Scientist: The target is an antirestriction protein from Enterobacterales. What is the site like?

Colleague: It is mostly helical, with aromatic and aliphatic side chains bordered by charged ones. Structures and outcomes here, including any gain or loss of binding, are computed rather than measured.

Scientist: The target sequence is: MNTATPDFQPARILDGYVRLRFLPALFGDDFFRAEYNVYLYADRYLEGYDGAVWDFAQLPDSGGFMKPATDESWRFVNPNNGSDMTVSSEAAGIIITALVLNHRSWMYDRHDEEELCRHYCLRHRQLMAYTETHPEAAAIFRALD

The starting minibinder, our first reference, is: MFAEIIDILGKKDPKLFKIFLNNSKDFLKDFISEDSEKYKKIDKMNGIELFKLYFELIKEADKQ

Predicted starting complex, target first:
Amino acid sequence: MNTATPDFQPARILDGYVRLRFLPALFGDDFFRAEYNVYLYADRYLEGYDGAVWDFAQLPDSGGFMKPATDESWRFVNPNNGSDMTVSSEAAGIIITALVLNHRSWMYDRHDEEELCRHYCLRHRQLMAYTETHPEAAAIFRALD
Amino acid sequence: MFAEIIDILGKKDPKLFKIFLNNSKDFLKDFISEDSEKYKKIDKMNGIELFKLYFELIKEADKQ
């Protein structure tokens, strides 16, 4: 696969004890609500989703995303922006995590929670930077449009 | 705070909340001895109990 530039550093699927801290580090003290939102958006947008085991993918800059722990593809459908596309489990995870990060950053901005808002904005920015070099970048950005 | 969040999530969509709890249970089992009292009880825990266990495990990890 011609998926990387000289500066590309692919996400690492976390294994073992480090998984325990991933969600609090990715999200924050609200990580239970954020995790629930990931499952809610997966249920809403991934055709045929009925629960899954999820992996935690760590970016080199301490950002990250959650993704279904399979090698299968998913049909991502969102009528609101005209999305109807087949994506890998990694791309599906990136899309759903980005939607959650963006939603929660906006929510905290409206409620004057500056620190949480900045954190979610940072995580969203890190994930978008990773996406720019991703082999499925076009599909991911189309889904997030 | 946390208890209120768990109650709201459980009322809004009970089916999705059950999926969420089952994922949490399966995840937390990876960090708990199979012989422990916590492991034997985890499948019966509600959301509040699971949330407390998660924070306890994080605190324990921080001591290492």
């Amino acid at each position: 696969m011609n998926t990387a530039t000289p500066d590309f550093q692919p996400a690492r699927i976390l294994d073992g004890y480090v998984r325990l801290r991933f969600l609090p580090a990715l999200f924050g003290d609200d990580f239970f609500r954020a995790e629930y939102n990931v499952y809610l958006y997966a249920d809403r947008y991934l055709e045929g989703y009925d629960g899954a085991v999820w992996d935690f993918a760590q970016l080199p800059d301490s950002g990250g995303f959650m993704k279904p722990a399979t090698d299968e593809s998913w049909r991502f459908v969102n009528p609101n922006n005209g999305s109807d596309m087949t994506v890998s489990s990694e791309a599906a995870g990136i899309i759903i995590t980005a939607l959650v990060l963006n939603h929660r950053s906006w929510m905290y901005d409206r409620h004057d929670e500056e620190e949480l808002c900045r954190h979610y904005c940072l995580r969203h920015r890190q994930l978008m930077a990773y996406t720019e070099t991703h082999p499925e970048a076009a599909a991911i950005f189309r889904a997030l449009d | 705070m946390f208890a209120e969040i768990i109650d709201i999530l459980g009322k809004k969509d009970p089916k999705l909340f059950k999926i969420f709890l089952n994922n949490s249970k399966d995840f937390l089992k990876d960090f708990i001895s199979e012989d422990s009292e916590k492991y034997k009880k985890i499948d019966k825990m509600n959301g509040i109990e699971l949330f407390k266990l998660y924070f306890e495990l994080i605190k324990e990890a921080d001591k290492q």

What verdict would you give the binder replacements Leu9 to Tyr, Asn23 to Gly and Gln64 to Asn?

Colleague: Unfavourable; predicted binding goes down. Tyr9 keeps leucine's contact with target Tyr36, and position 64 makes no lasting contact either way. Glycine, however, gives up Asn23's hydrogen bonds to target Tyr39 and the Ala52 backbone, and tends to weaken helices, making it the likeliest cause.

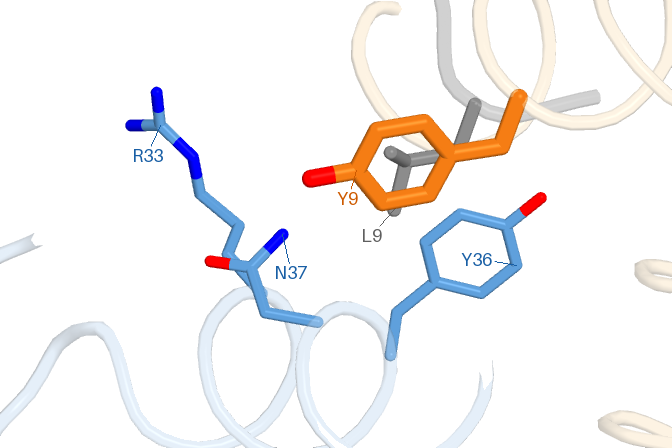
Leu9 to Tyr near target Arg33, Tyr36 and Asn37, with the old side chain gray, the new one orange and target residues blue. These views use one predicted model apiece and draw its polar contacts as dashes; some don't hold up in repeat predictions, and the text doesn't count them.

Scientist: Tell me what Phe20 to Leu, Phe27 to Trp and Phe31 to Gln do to affinity.

Colleague: They lower it sharply in the prediction, leaving no reliable pose. In the reference, Phe20 lies against target Phe32, Glu35, Tyr36 and Tyr39, while binder Phe27 and Phe31 cover target Arg19 and Leu20. Changing all three may disturb too much nonpolar surface, but I can't single one out.

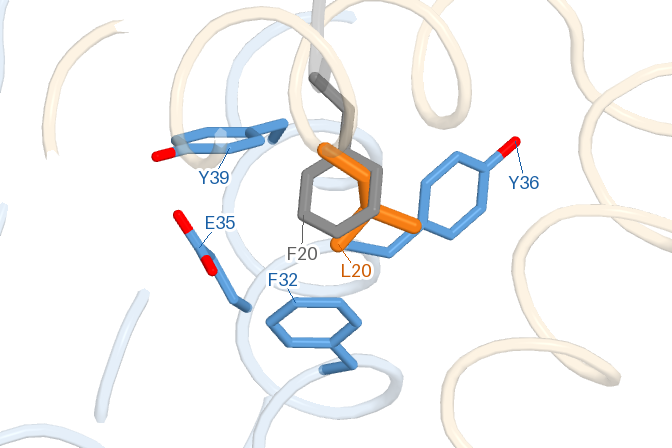
Phe20 to Leu, overlaid on the reference pose, with target Phe32, Glu35, Tyr36 and Tyr39.

Scientist: I'm deciding whether to order the candidate with Asp30 to Ala, Leu57 to Phe and Asp62 to Gly. Does it bind better or worse?

Colleague: Worse; modelled binding drops. Phe57 still meets target Leu20, but removing the aspartates removes their salt bridges to target Arg19 and Arg21. A new bridge from binder Lys15 to target Asp43 apparently fails to compensate.

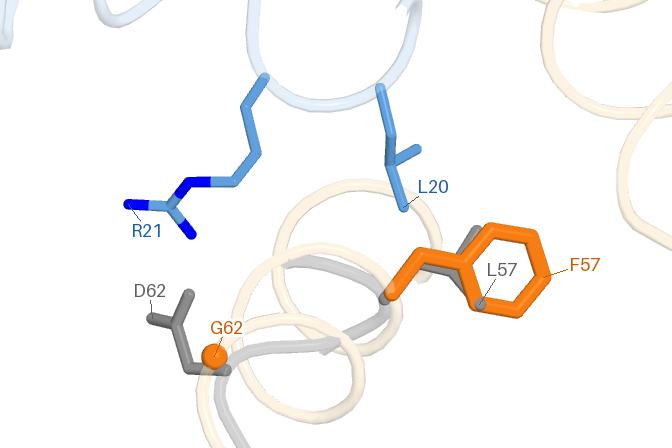
Leu57 to Phe and Asp62 to Gly beside target Leu20 and Arg21.

Scientist: What happens with Lys15 to Pro, Tyr54 to Thr and Leu57 to Gln?

Colleague: Predicted binding deteriorates badly, and no dependable pose emerges. Tyr54 and Leu57 both covered target Leu20, with Tyr54 also reaching target Phe31. Smaller or more polar residues may cover that patch poorly, and proline could distort the binder's second helix.

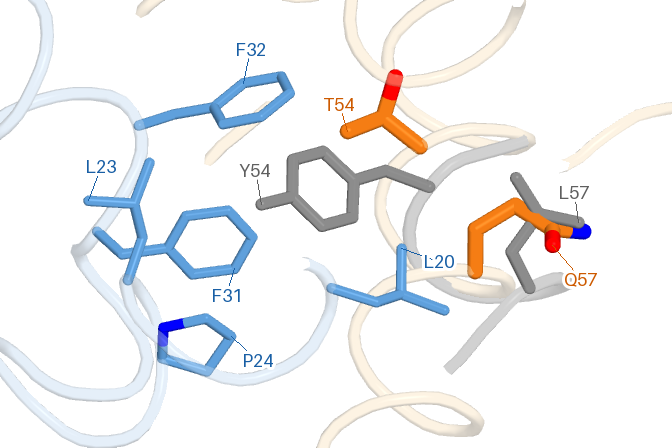
Tyr54 to Thr and Leu57 to Gln, overlaid on the reference pose, near target Leu20, Pro24 and Phe31.

Scientist: Does Phe51 to Tyr give better affinity than the reference has?

Colleague: No, predicted affinity is about equal, so the reference stays. Either ring rests against target Phe32, and the added hydroxyl finds no target partner in this model.

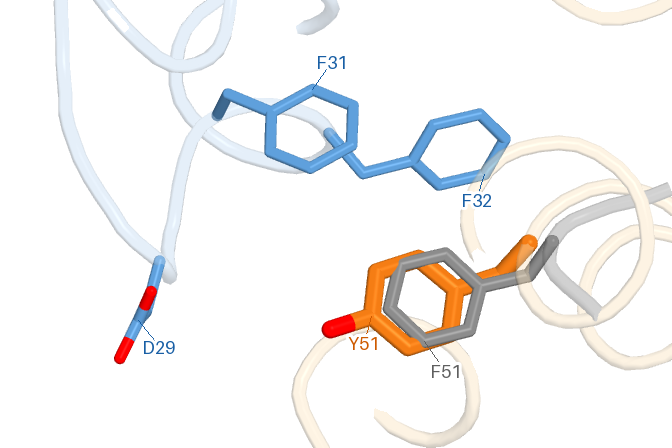
Phe51 to Tyr with target Asp29, Phe31 and Phe32.

Scientist: Rate Leu16 to Phe, Phe17 to Leu and Phe20 to Leu.

Colleague: Very harmful, the predictions say. Phe16 reaches target Asp43 but leaves Tyr39. Binder Leu20 keeps target Glu35 and Tyr39 but loses Phe32 and Tyr36, and position 17 loses its slight touch on Tyr36. Binder Asn23 also releases the target Ala52 backbone. Together, these replacements seem to loosen the fit around the target's aromatic rings.

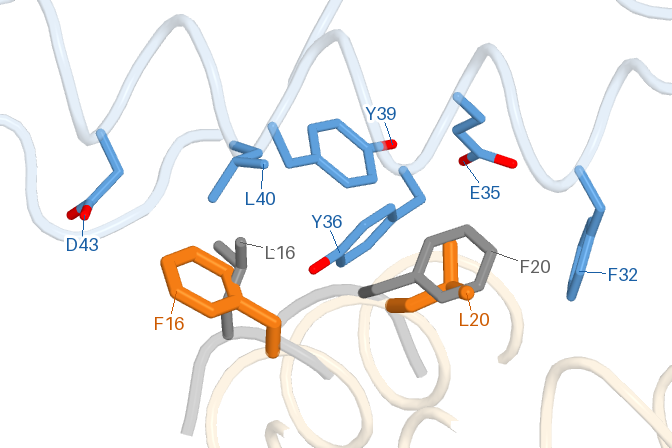
Leu16 to Phe and Phe20 to Leu among target Phe32, Tyr36, Tyr39, Leu40 and Asp43.

Scientist: What is your verdict on Leu16 to Ile?

Colleague: Favourable; computed binding goes up, and this becomes the reference. Isoleucine keeps leucine's contacts with target Tyr36, Tyr39 and Leu40 and adds Asp43, which also forms a salt bridge with binder Lys15. The two side chains are the same size, so the earlier branching probably fits this surface better.

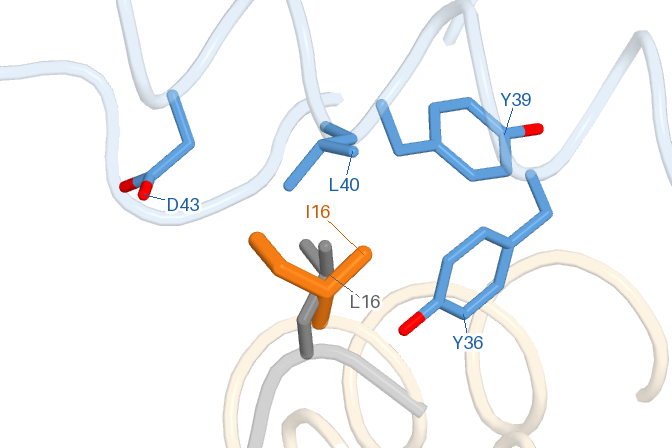
Leu16 to Ile against target Tyr36, Tyr39, Leu40 and Asp43.

Scientist: What do Asp13 to Asn and Tyr54 to His do to affinity?

Colleague: They raise it in the model, and both carry forward. Position 13 only grazes target Tyr36 and Leu40, before and after. His54 keeps tyrosine's contact with target Phe31 but trades nonpolar contact with target Leu20 for a hydrogen bond to its backbone. Binder Phe51 now reaches target Phe31 too. A compact ring that can hydrogen-bond plausibly suits this spot, though Asn13 may contribute.

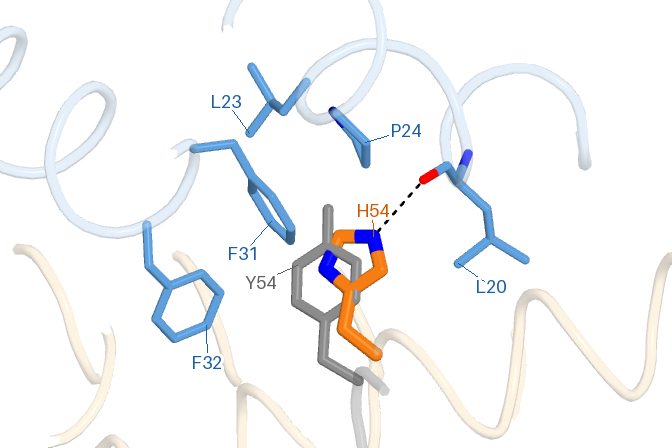
Tyr54 to His near target Leu20, Pro24 and Phe31.

Scientist: Would a candidate with Leu9 to Asp, Ile16 to Arg and Gly47 to Ala bind better or worse?

Colleague: Far worse, as modelled, and the pose shifts. Asp9 loses target Tyr36. Arg16 takes over Lys15's salt bridge to target Asp43 but abandons Tyr36 and Tyr39, while Ala47 settles against target Phe32. Charged residues appear to be poor substitutes for nonpolar cover over those tyrosines.

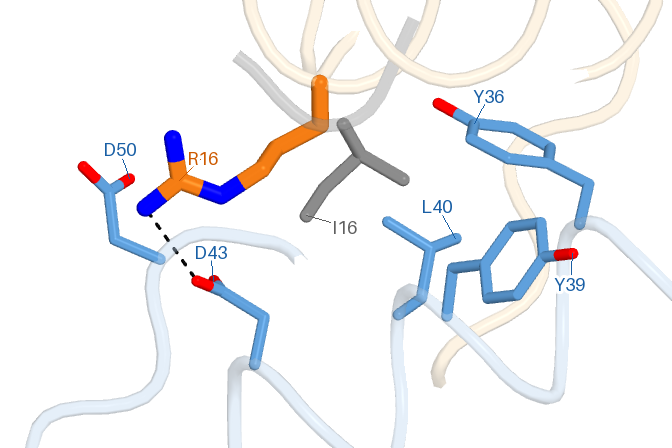
Ile16 to Arg with target Tyr36, Tyr39, Leu40 and Asp43.

Scientist: What happens when the binder carries Leu9 to Trp, Lys15 to Tyr and Phe20 to Met?

Colleague: Binding is expected to deteriorate. Trp9 spreads from target Tyr36 onto Phe32 and Arg33, but Tyr15 swaps the Asp43 salt bridge for a hydrogen bond to target Asp50, and Met20 loses target Glu35. The lost charge pair may outweigh the wider contact.

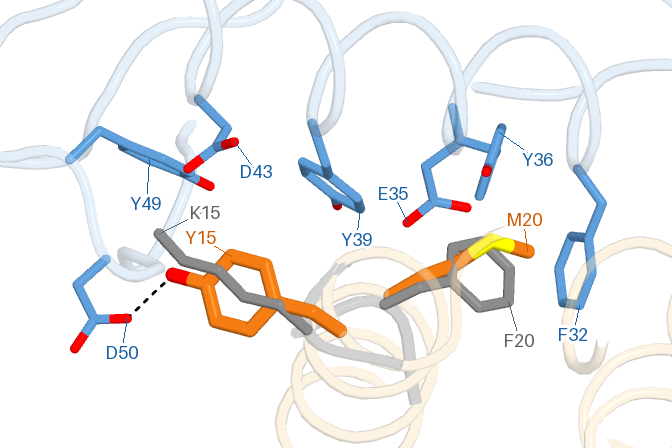
Phe20 to Met and Lys15 to Tyr near target Glu35, Tyr36, Tyr39, Asp43 and Asp50.

Scientist: Do Phe2 to Arg, Phe20 to Glu and Phe27 to Thr give better affinity?

Colleague: No, much poorer predicted affinity, without a trustworthy pose. Phe2 lay against target Asp29 and Asp30, and Phe27 against target Arg19, Leu20 and Phe56. All three rings disappear, and Glu20 would put a negative charge among aromatic residues beside target Glu35, probably a costly arrangement.

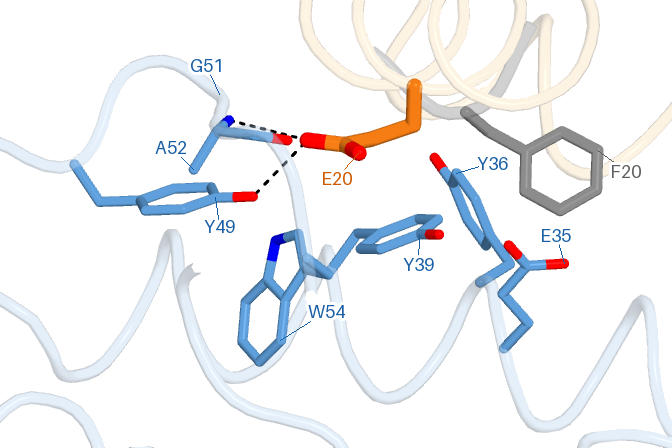
Phe20 to Glu with target Glu35, Tyr36, Tyr39 and Trp54.

Scientist: How do you rate Phe27 to His with Leu50 to Ile?

Colleague: Harmful, by prediction. His27 hydrogen-bonds to target Arg19 and still touches Phe56, but loses target Leu20. Ile50 only brushes target Phe32, where leucine sat firmly. The new polar bond seemingly doesn't repay the lost nonpolar contact.

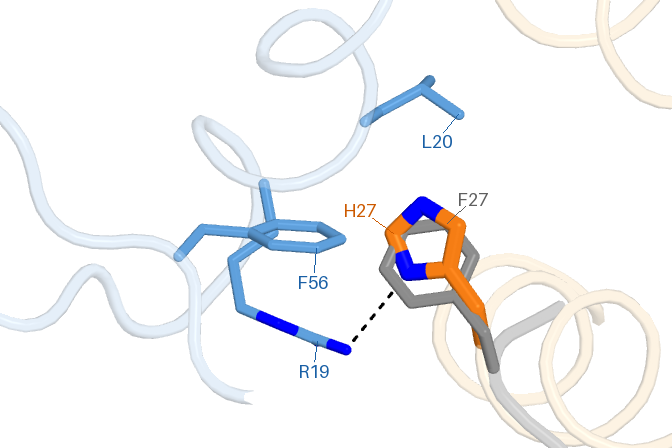
Phe27 to His beside target Arg19, Leu20 and Phe56.

Scientist: What verdict do Ser24 to Thr, Asp30 to Gln and Phe51 to Tyr get?

Colleague: Favourable; predicted binding rises, and all three enter the reference. Threonine's extra methyl turns a glancing touch on target Phe32 into steady contact. Gln30 holds target Arg19 by a hydrogen bond instead of a salt bridge. Tyr51 stays against target Phe31 and Phe32 and now hydrogen-bonds to the Asp29 backbone. It was neutral alone earlier, so any benefit may depend on its surroundings.

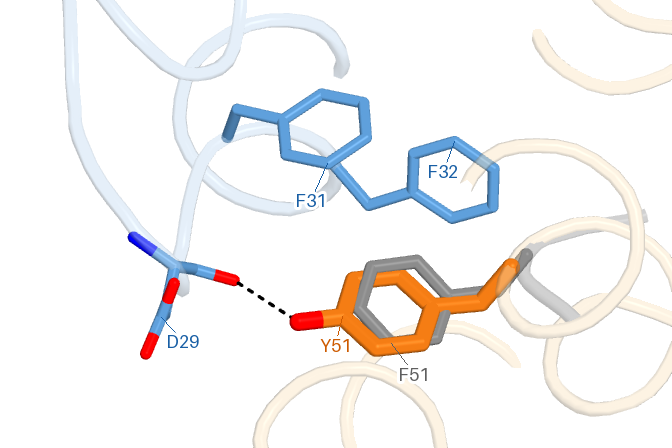
Phe51 to Tyr alongside target Asp29, Phe31 and Phe32.

Scientist: Tell me what Leu9 to Ile and His54 to Val do to affinity.

Colleague: They lower the computed affinity greatly. Ile9 keeps target Tyr36 but loses Arg33, which leucine reaches in the current reference. Val54 touches target Phe31, but its side chain cannot hydrogen-bond to the target Leu20 backbone. Binder Phe2 also leaves target Asp29 and Asp30. This fits a useful role for His54, without isolating it.

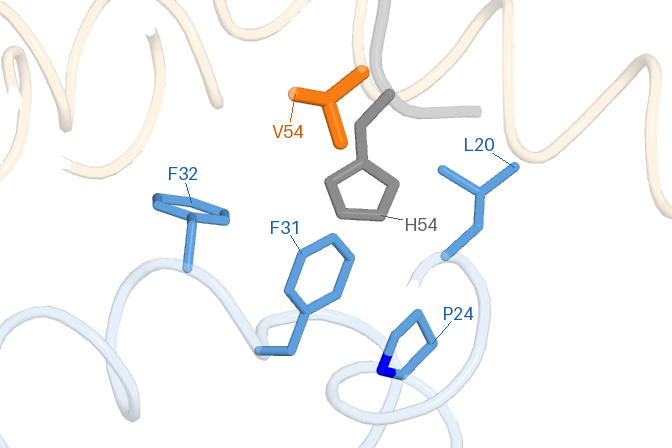
His54 to Val near target Leu20, Pro24, Phe31 and Phe32.

Scientist: Would Leu9 to Phe with Ala61 to Phe bind better or worse?

Colleague: Neither; it is predicted to be about the same, and the reference stays. Phe9 keeps target Tyr36 but loses Arg33, while Phe61 leans on target Tyr17 and Leu20, which alanine scarcely reached. The effects may cancel, or both may be small.

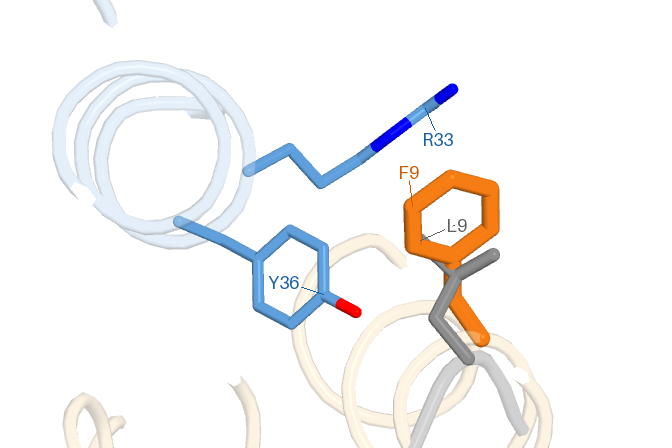
Leu9 to Phe beside target Arg33 and Tyr36.

Scientist: What happens with Phe2 to Pro, Asn23 to His and His54 to Tyr?

Colleague: Modelled binding falls steeply. Pro2 gives up target Asp29 and Asp30. His23 keeps the hydrogen bond to target Tyr39 but loses the one to the Ala52 backbone. Tyr54 returns to nonpolar contact with target Leu20 without bonding to its backbone, and binder Thr24 leaves target Phe32. Losing those backbone bonds is a plausible cause.

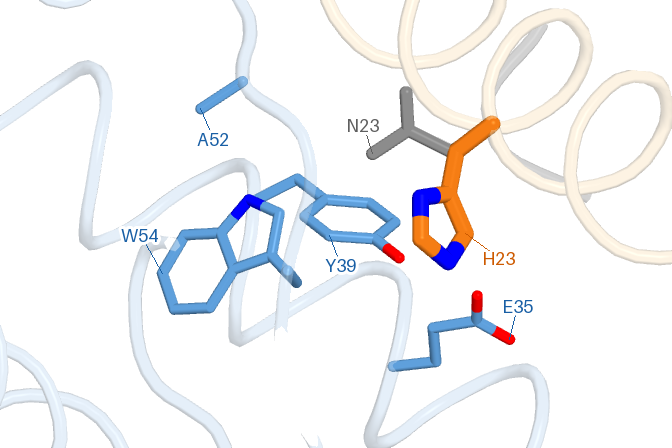
Asn23 to His with target Glu35, Tyr39, Ala52 and Trp54.

Scientist: Do Phe2 to Pro, Phe20 to Leu and Asn46 to Ser give better affinity than the reference?

Colleague: Yes, better predicted affinity, and all three are kept. Pro2 again loses its target contacts, but binder Met1 now lies against target Phe32 and Arg33, and Leu9 gains a backbone hydrogen bond to target Tyr36. Position 46 stays off the interface. Binder Leu20 retains phenylalanine's contacts with target Phe32, Glu35, Tyr36 and Tyr39. Some contacts from binder Ile6 and Leu50 vanish, so the contacts don't fully explain the gain. Pro2 and Leu20 both appeared in much weaker candidates, suggesting that context matters.

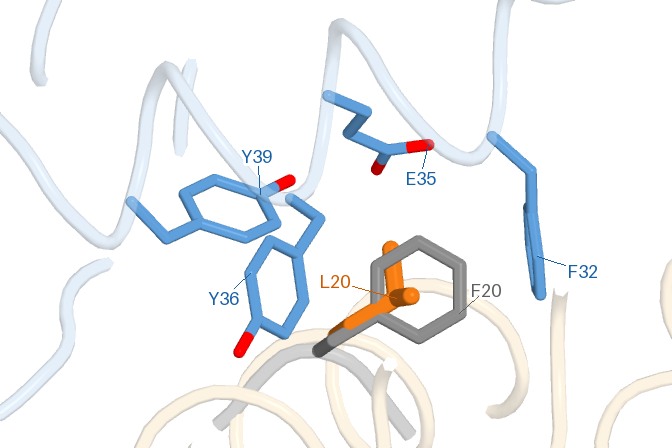
Phe20 to Leu against target Phe32, Glu35, Tyr36 and Tyr39.

Scientist: Which design is best overall?

Colleague: That one, with a confidently modelled interface and far better predicted binding than the start. Its sequence is: MPAEIIDILGKKNPKIFKILLNNTKDFLKQFISEDSEKYKKIDKMSGIELYKLHFELIKEADKQ

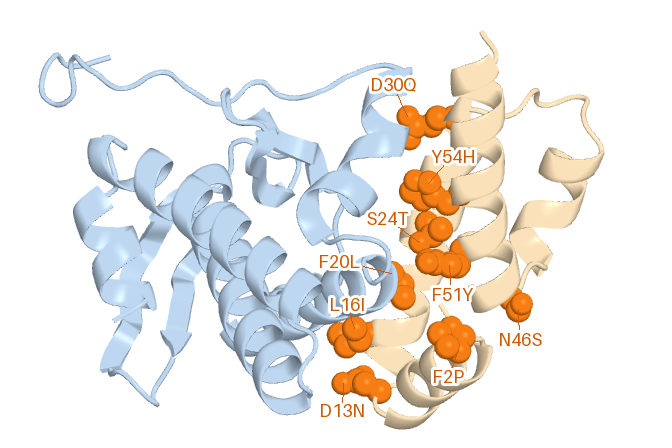
The final complex, with the target pale blue, the binder pale orange and side chains that differ from the start as orange spheres.

Scientist: So what does this target want from a binder?

Colleague: The predictions favor nonpolar cover over two patches. Around target Phe32, Tyr36, Tyr39 and Leu40, they favor binder Leu9, Ile16, leucine or phenylalanine at 20, and Thr24. Around target Arg19, Leu20 and Phe31, they favor binder Phe27, Phe31, Phe55 and Leu57. Only Ile16 improved predicted binding by itself; the other preferences are inferred from combinations and contacts.

They also favor hydrogen bonds to the target's backbone: binder Asn23 to Ala52, His54 to Leu20 and, less certainly, Tyr51 to Asp29. At the edges, binder Lys15 pairs with target Asp43 and binder Asp62 with target Arg21, while neutral Gln30 suffices for target Arg19.

They argue against charges at binder positions 9, 16 and 20, polar replacements for Phe27 or Phe31, and proline or glycine within the second helix. Avoid giving up the backbone bonds of Asn23 and His54, and don't expect a larger side chain to help merely because it touches more of the target.